The starting design is a 74-residue minibinder that lays its third helix across the target, a PadR N-terminal domain-containing transcription regulator from Bacillales. All structures and binding outcomes described here are computed, not measured.

Target sequence: MEVNPQFKKGVLELCCLFLIQKKDCYGYELANQVSKYIEVAEGAIYPVLRRLVKEEYCSTYLVESNEGPSRKYYQLSVKGEIYLNELISEWNNFTDSVAKLLTEGGSRK

Starting binder: HLNVYSMPFEEVLVEMEKVAKEVEDPELKAKFRKALEDVKEGVELYKKSGSKSYAMEAQDELADVYDEIYGDDQ

Folding the sequences together gives this model.
Amino acid sequence: MEVNPQFKKGVLELCCLFLIQKKDCYGYELANQVSKYIEVAEGAIYPVLRRLVKEEYCSTYLVESNEGPSRKYYQLSVKGEIYLNELISEWNNFTDSVAKLLTEGGSRK
Amino acid sequence: HLNVYSMPFEEVLVEMEKVAKEVEDPELKAKFRKALEDVKEGVELYKKSGSKSYAMEAQDELADVYDEIYGDDQ
């Protein structure tokens, strides 16, 4: 089931950065890991990753392969680590706010 | 900007070969053709193994080079 694309991009940024924090990853690996939990098209994470690199939250390096073309690995930057912590905080605030609305919103007259 | 992720691999190869012929800057043309060759190699690996990993990675690189040539993917 598809959610609003901009909301999904923000969530995918959080997910990718969280996984990259644990170890350096290549794009298809991230796509596979995220799709275990969130329904996303296999190509959906690549624009997110390009944005993370453009904003310098990640850096990249190439690793040669005996089986095919070189792979691009993503590495979390110091700026990216700070951003990830902010995203986690924002997610917690967002989910708490929604939960409050769903339990308290729509008060009776 | 280029949206390769919604296209079949065979269509990507056909359309991007046309683009490669039109690139004027020799260095960018060579870089684009290298990325396109990596997509071709990734597609062959997909046919052999069923794994899209190299093809998807190469398509992303191809899109990145395309944006370098034609500008703006904000």

The binder's third helix runs past the target's Tyr28 and Tyr46 and a basic patch made of Arg50, Arg71 and Lys72. Its second helix meets a target loop at Gly68 and Pro69, while the binder's Tyr5 reaches from a loop to the target's Tyr46 and Pro47. Each variant is built on, and compared with, the best design so far, called the template.

The first change is Glu57→Leu, in the third helix. The glutamate hydrogen-bonds to the target's Tyr46 and to the backbone of Gly27 and Tyr28. With leucine, binding drops, per the model, and no reliable pose emerges. A hydrocarbon side chain cannot make those hydrogen bonds, which is the likely cost.

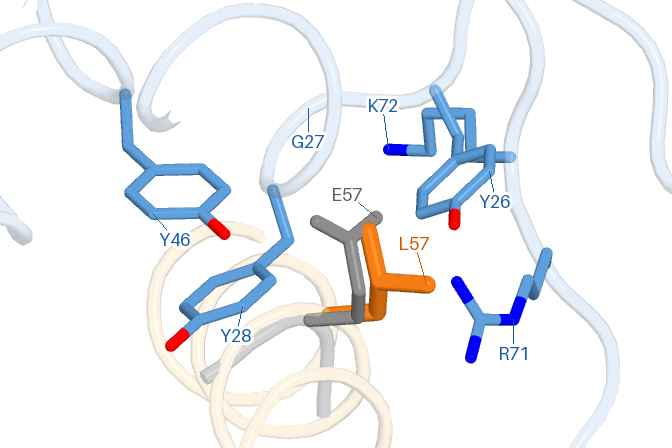
Glu57→Leu overlaid on the template's pose, with the old side chain in gray, the new one in orange, and target residues including Gly27, Tyr28 and Tyr46 in blue. Throughout, dashed lines are the polar contacts of just the one model drawn; the description keeps to bonds found in a majority of the models.

Glu57→Gln keeps the length of the side chain that reaches the target's Gly27, Tyr28 and Tyr46, but ends it in a neutral amide. Predicted binding trails the template's, and the binder's placement is uncertain. Polarity alone seems insufficient here, perhaps because backbone NH groups are better satisfied by a charged carboxylate.

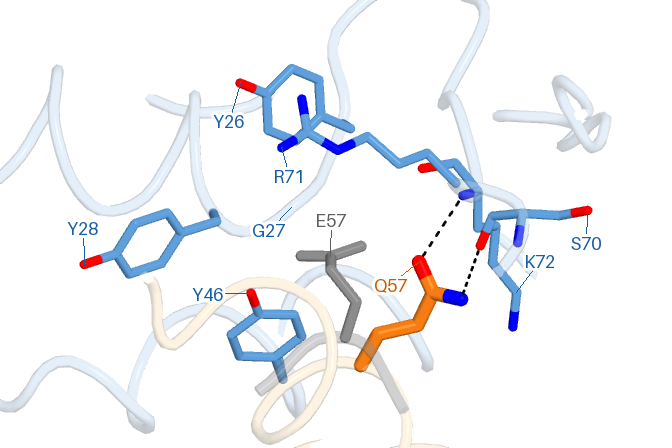
Glu57→Gln beside the target's Gly27, Tyr28, Tyr46 and Arg71.

Asp64→Ala trims a residue farther along the helix that rests against the target's Arg50 and forms a salt bridge with Lys72. The change has essentially no effect on modelled binding. Alanine only grazes Arg50 and cannot pair with Lys72, so that salt bridge probably adds little. Asp64 stays.

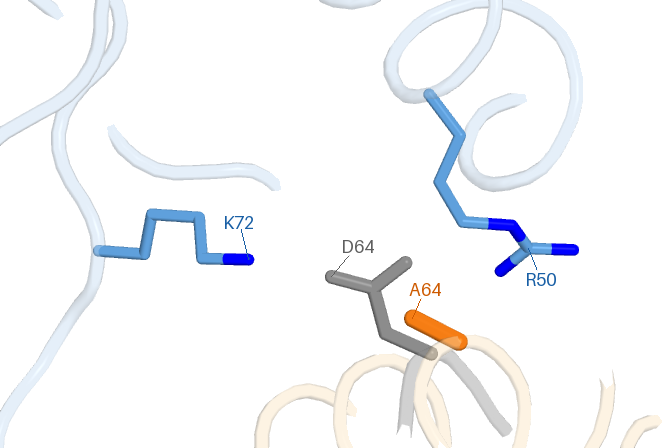
Asp64→Ala with the target's Arg50 and Lys72.

Lys52→Asn alters the loop just before the third helix, where the lysine lies against the target's Tyr28 and pairs with Glu42. Computed binding falls. There is no dependable pose to inspect, but this template may rely on the lysine's reach or charge to hold that edge of the interface.

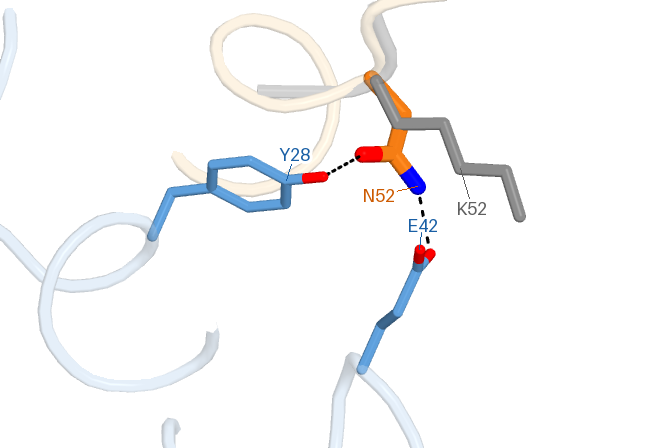
Lys52→Asn near the target's Tyr28 and Glu42.

In the second helix, Asp38→Pro replaces a residue that touches the target's Pro69. This variant is predicted to bind less well than the template, and the model cannot place it with confidence. Proline lacks the backbone NH that a helix needs, so it may distort the segment facing the target's loop.

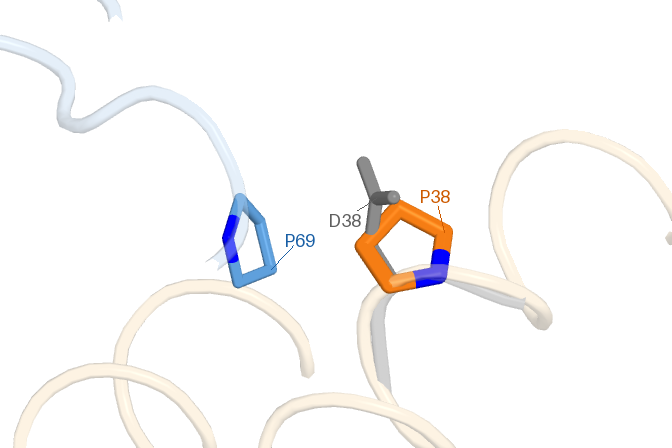
Asp38→Pro opposite the target's Pro69.

Glu57→Asp shortens by one carbon the acid that bonds to the target's Gly27, Tyr28 and Tyr46. The change improves predicted binding, and this variant becomes the template. Aspartate keeps the hydrogen bonds to Tyr46 and the Tyr28 backbone but gives up Gly27, and the binder's Asp64 stops leaning on the target's Arg50. These contacts do not explain the gain, though a shorter, less flexible side chain may cost less to hold in place.

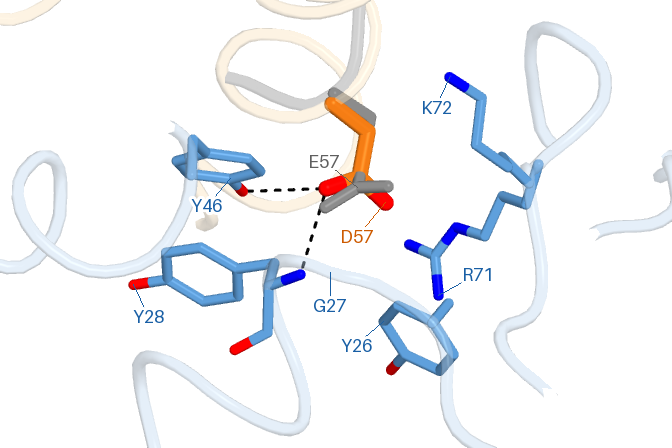
Glu57→Asp among the target's Gly27, Tyr28, Tyr46 and Arg71.

Asp57→Trp puts a large aromatic group where the aspartate bonds to the target's Tyr28 backbone and Tyr46. Binding drops sharply in the model, with no trustworthy pose. Tryptophan probably both crowds the site and leaves its hydrogen-bond donors without a partner.

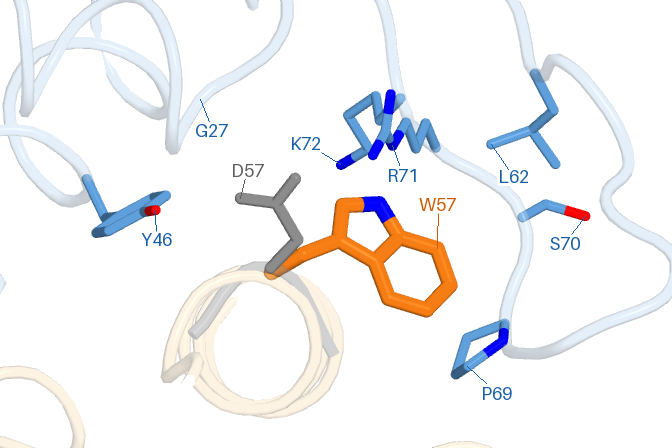
Asp57→Trp with the target's Gly27, Tyr46, Arg71 and Lys72.

One helical turn along, Asp60→Ala removes an acid that sits against the target's Tyr46 and forms a salt bridge with Arg50. Predicted binding far surpasses the template's, and the change is carried forward. Alanine still touches Tyr46, and the binder's Asp57 now settles against the target's Gly27 and Tyr28, while its Tyr5 leaves the target's Gly43. A methyl group likely suits the aromatic ring better than a carboxylate that must shed water, and it may let the helix seat more closely.

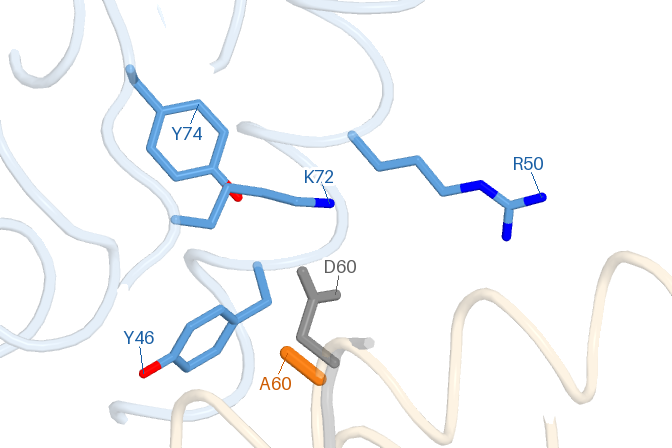
Asp60→Ala next to the target's Tyr46 and Arg50.

Asp57→Leu exchanges the acid for a nonpolar side chain of similar shape. In this template, the aspartate has a salt bridge to the target's Arg71 as well as its hydrogen bonds to Tyr28 and Tyr46. The change greatly weakens computed binding and leaves the pose unresolved. Filling the space is apparently no substitute for the carboxylate.

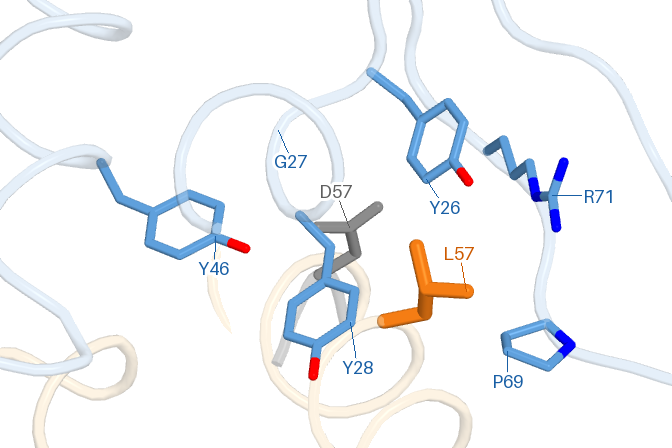
Asp57→Leu beside the target's Gly27, Tyr28, Tyr46 and Arg71.

Glu61→Gln neutralizes a third-helix residue that lies along the target's Lys72 and pairs with its charge. Expected binding resembles that of the template, which keeps Glu61. Glutamine holds the contact without the salt bridge, suggesting that this ion pair is worth little, as is common where water can compete.

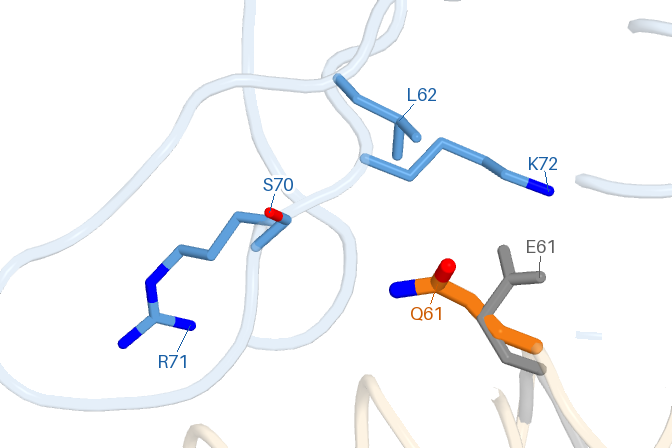
Glu61→Gln with the target's Ser70, Arg71 and Lys72.

Asp38→Lys reverses the charge of the residue touching the target's Pro69. This has no appreciable effect on predicted binding and is not kept. Lysine retains Pro69 and adds hydrogen bonds to the target's Ser70, but the binder's Glu41 loses contact with the target's Gly68, and its Glu61 loses the salt bridge. Gains and losses may cancel. Tolerance of lysine also suggests that proline's problem lies in the backbone.

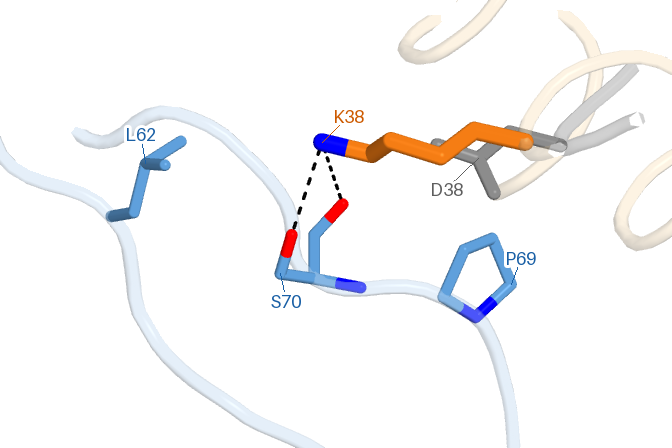
Asp38→Lys near the target's Pro69 and Ser70.

Met56→Val puts a shorter, branched side chain where the third helix meets the target's Tyr28, Glu42 and Tyr46. Binding holds steady, per the model. Valine reaches the same residues, and the binder's Leu45 picks up the target's Glu67. A smaller hydrophobic group seems adequate, but the template keeps methionine.

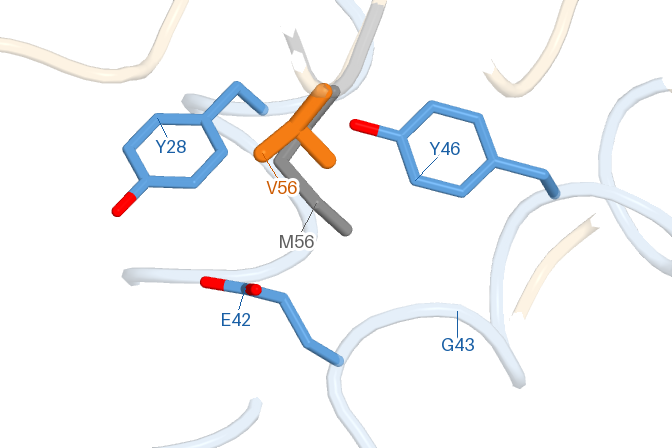
Met56→Val among the target's Tyr28, Glu42 and Tyr46.

Asp67→Phe comes late in the third helix, where the template's aspartate touches the target's Arg50 and forms a salt bridge with it. Modelled binding surpasses the template's, so phenylalanine is carried forward. The ring only brushes Arg50, and direct contact does not account for the improvement. One possibility is that the helix benefits from losing an aspartate, a poor helix former, in an already acidic stretch.

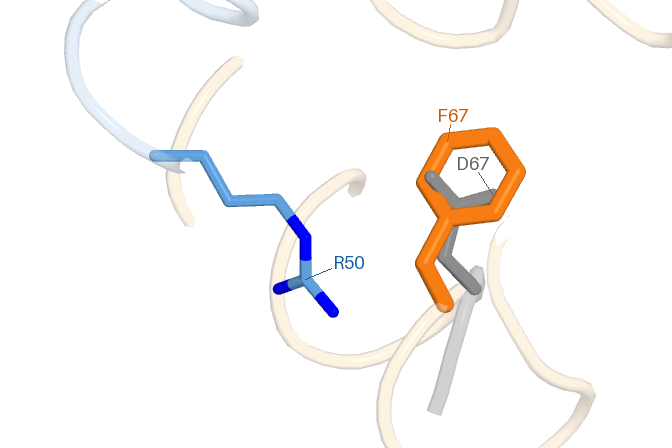
Asp67→Phe with the target's Arg50.

Gln74→Met changes the binder's last residue, which has no lasting contact with the target. Predicted binding is about unchanged, and glutamine stays. Methionine does reach the target's Arg51, but a contact from a presumably mobile tail may gain no more than it costs to pin the tail down.

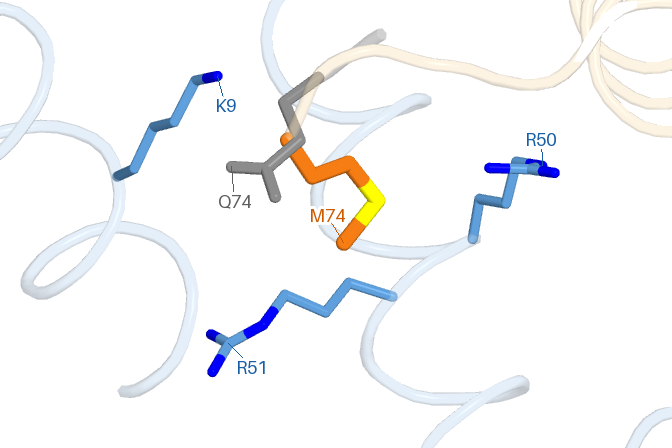
Gln74→Met near the target's Lys9, Arg50 and Arg51.

Asp57→Ala cuts back to a methyl group the side chain that engages the target's Gly27, Tyr28, Tyr46 and Arg71. Computed binding falls steeply. Alanine scarcely reaches Tyr46, and its neighbors loosen too: the binder's Ser53 loses its backbone hydrogen bond to the target's Arg71, and the binder's Tyr54 comes off the target's Glu67. Alanine is too small to crowd the site, so the missing carboxylate is the likely cause.

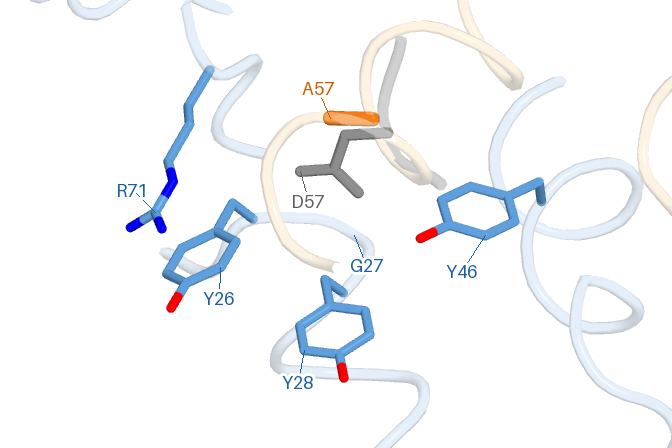
Asp57→Ala with the target's Gly27, Tyr28, Tyr46 and Arg71.

Phe67→Ile swaps the ring that skims the target's Arg50 for a branched aliphatic group. The variant's predicted binding is similar to the template's, and phenylalanine remains. Isoleucine rests more fully against Arg50 to no clear benefit, which fits the idea that replacing aspartate matters more than having a ring.

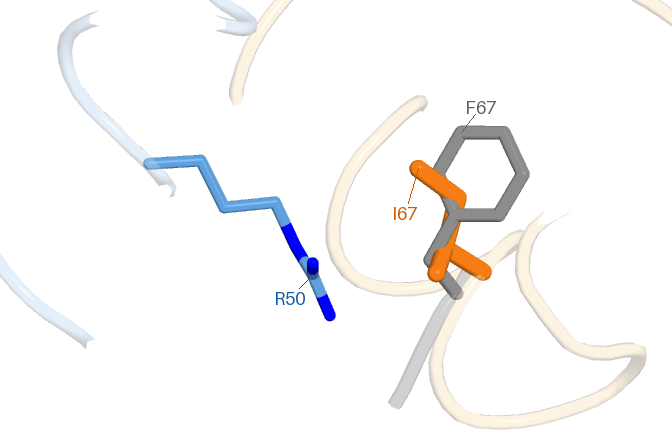
Phe67→Ile beside the target's Arg50.

Ser6→Asn enlarges a loop residue that only just reaches the target's Gly43. Binding stays level in the model. Asparagine makes fuller contact with Gly43, but this small patch at the rim appears to add little, and the change is not adopted.

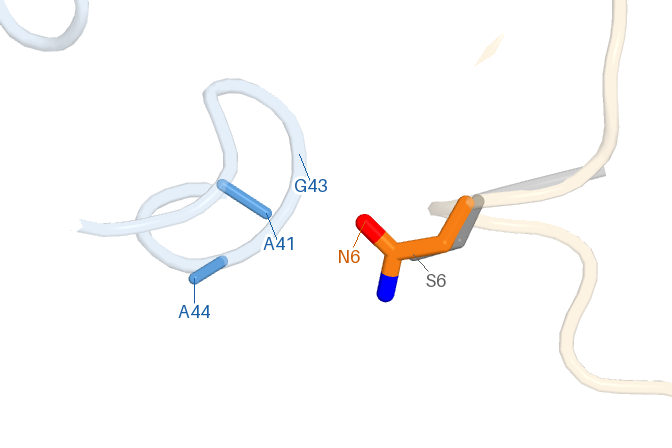
Ser6→Asn near the target's Ala41, Gly43 and Ala44.

Gln74→Arg adds a positive charge at the binder's tip, where glutamine has no steady partner on the target. The change has no real effect on expected binding. Arginine finds no partner either, which probably explains the result, and the template keeps glutamine.

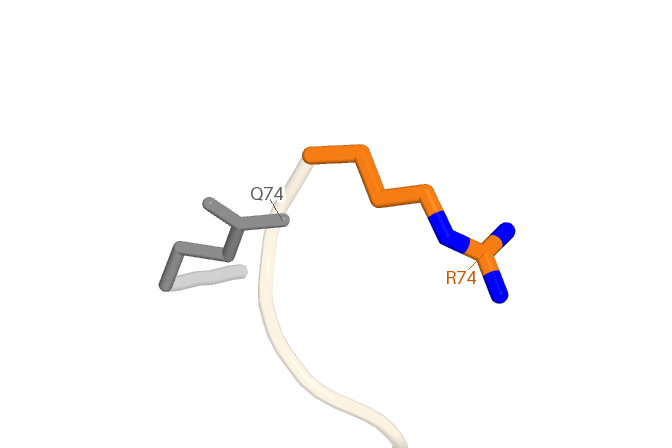
Gln74→Arg with the old binder overlaid on the new pose and no target residue close enough to draw.

Lys52→Asn returns on the current template, where the lysine still lies against the target's Tyr28 and pairs with Glu42. This time predicted binding holds steady, and lysine stays. Asparagine hydrogen-bonds to both residues, while the binder's Asp64 loses a salt bridge to the target's Arg50. Since the same change sets back the starting design, a better-seated third helix may make this loop less critical.

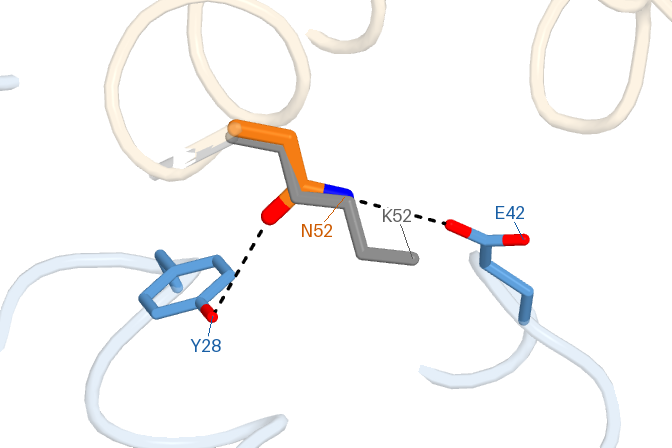
Lys52→Asn with the target's Tyr28 and Glu42.

The best design overall is Glu57→Asp + Asp60→Ala + Asp67→Phe. It is predicted to bind far better than the start, with a confidently modelled interface.

Final binder: HLNVYSMPFEEVLVEMEKVAKEVEDPELKAKFRKALEDVKEGVELYKKSGSKSYAMDAQAELADVYFEIYGDDQ

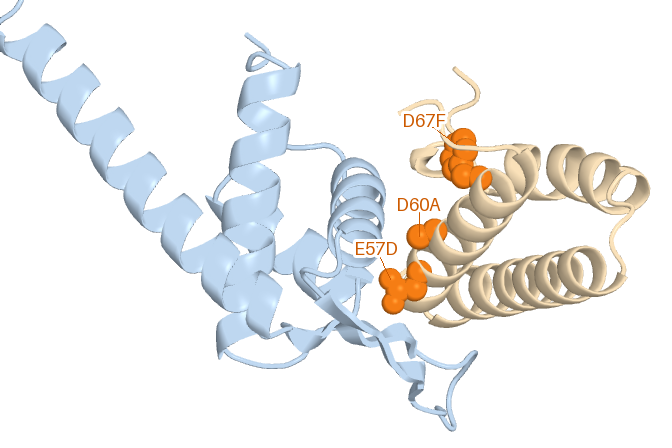
The whole final complex, with the target in pale blue, the binder in pale orange, and the binder's Asp57, Ala60 and Phe67 side chains as orange spheres.

Above all, the predictions favor a short carboxylate at binder position 57, where it meets the target's Tyr28 backbone, Tyr46 and Arg71. Aspartate ranks ahead of glutamate, and every uncharged replacement tried does worse than its template. Beside this anchor they favor nonpolar side chains against the target's tyrosines: alanine at 60, and methionine or valine at 56. At 67, phenylalanine and isoleucine serve about equally in place of aspartate. The binder's Tyr5, Glu41, Ser53 and Tyr54 also line the interface, though no variant tests them.

The predictions argue against losing the acid at 57, putting proline in the helix at 38, and matching every positive charge on the target with an acid. The salt bridges from 61 and 64 are individually dispensable, and the design ranks higher without the aspartates at 60 and 67. Lysine is the safer choice at 52, where tolerance of asparagine depends on the template, while the changes tried at 6 and 74 make little difference.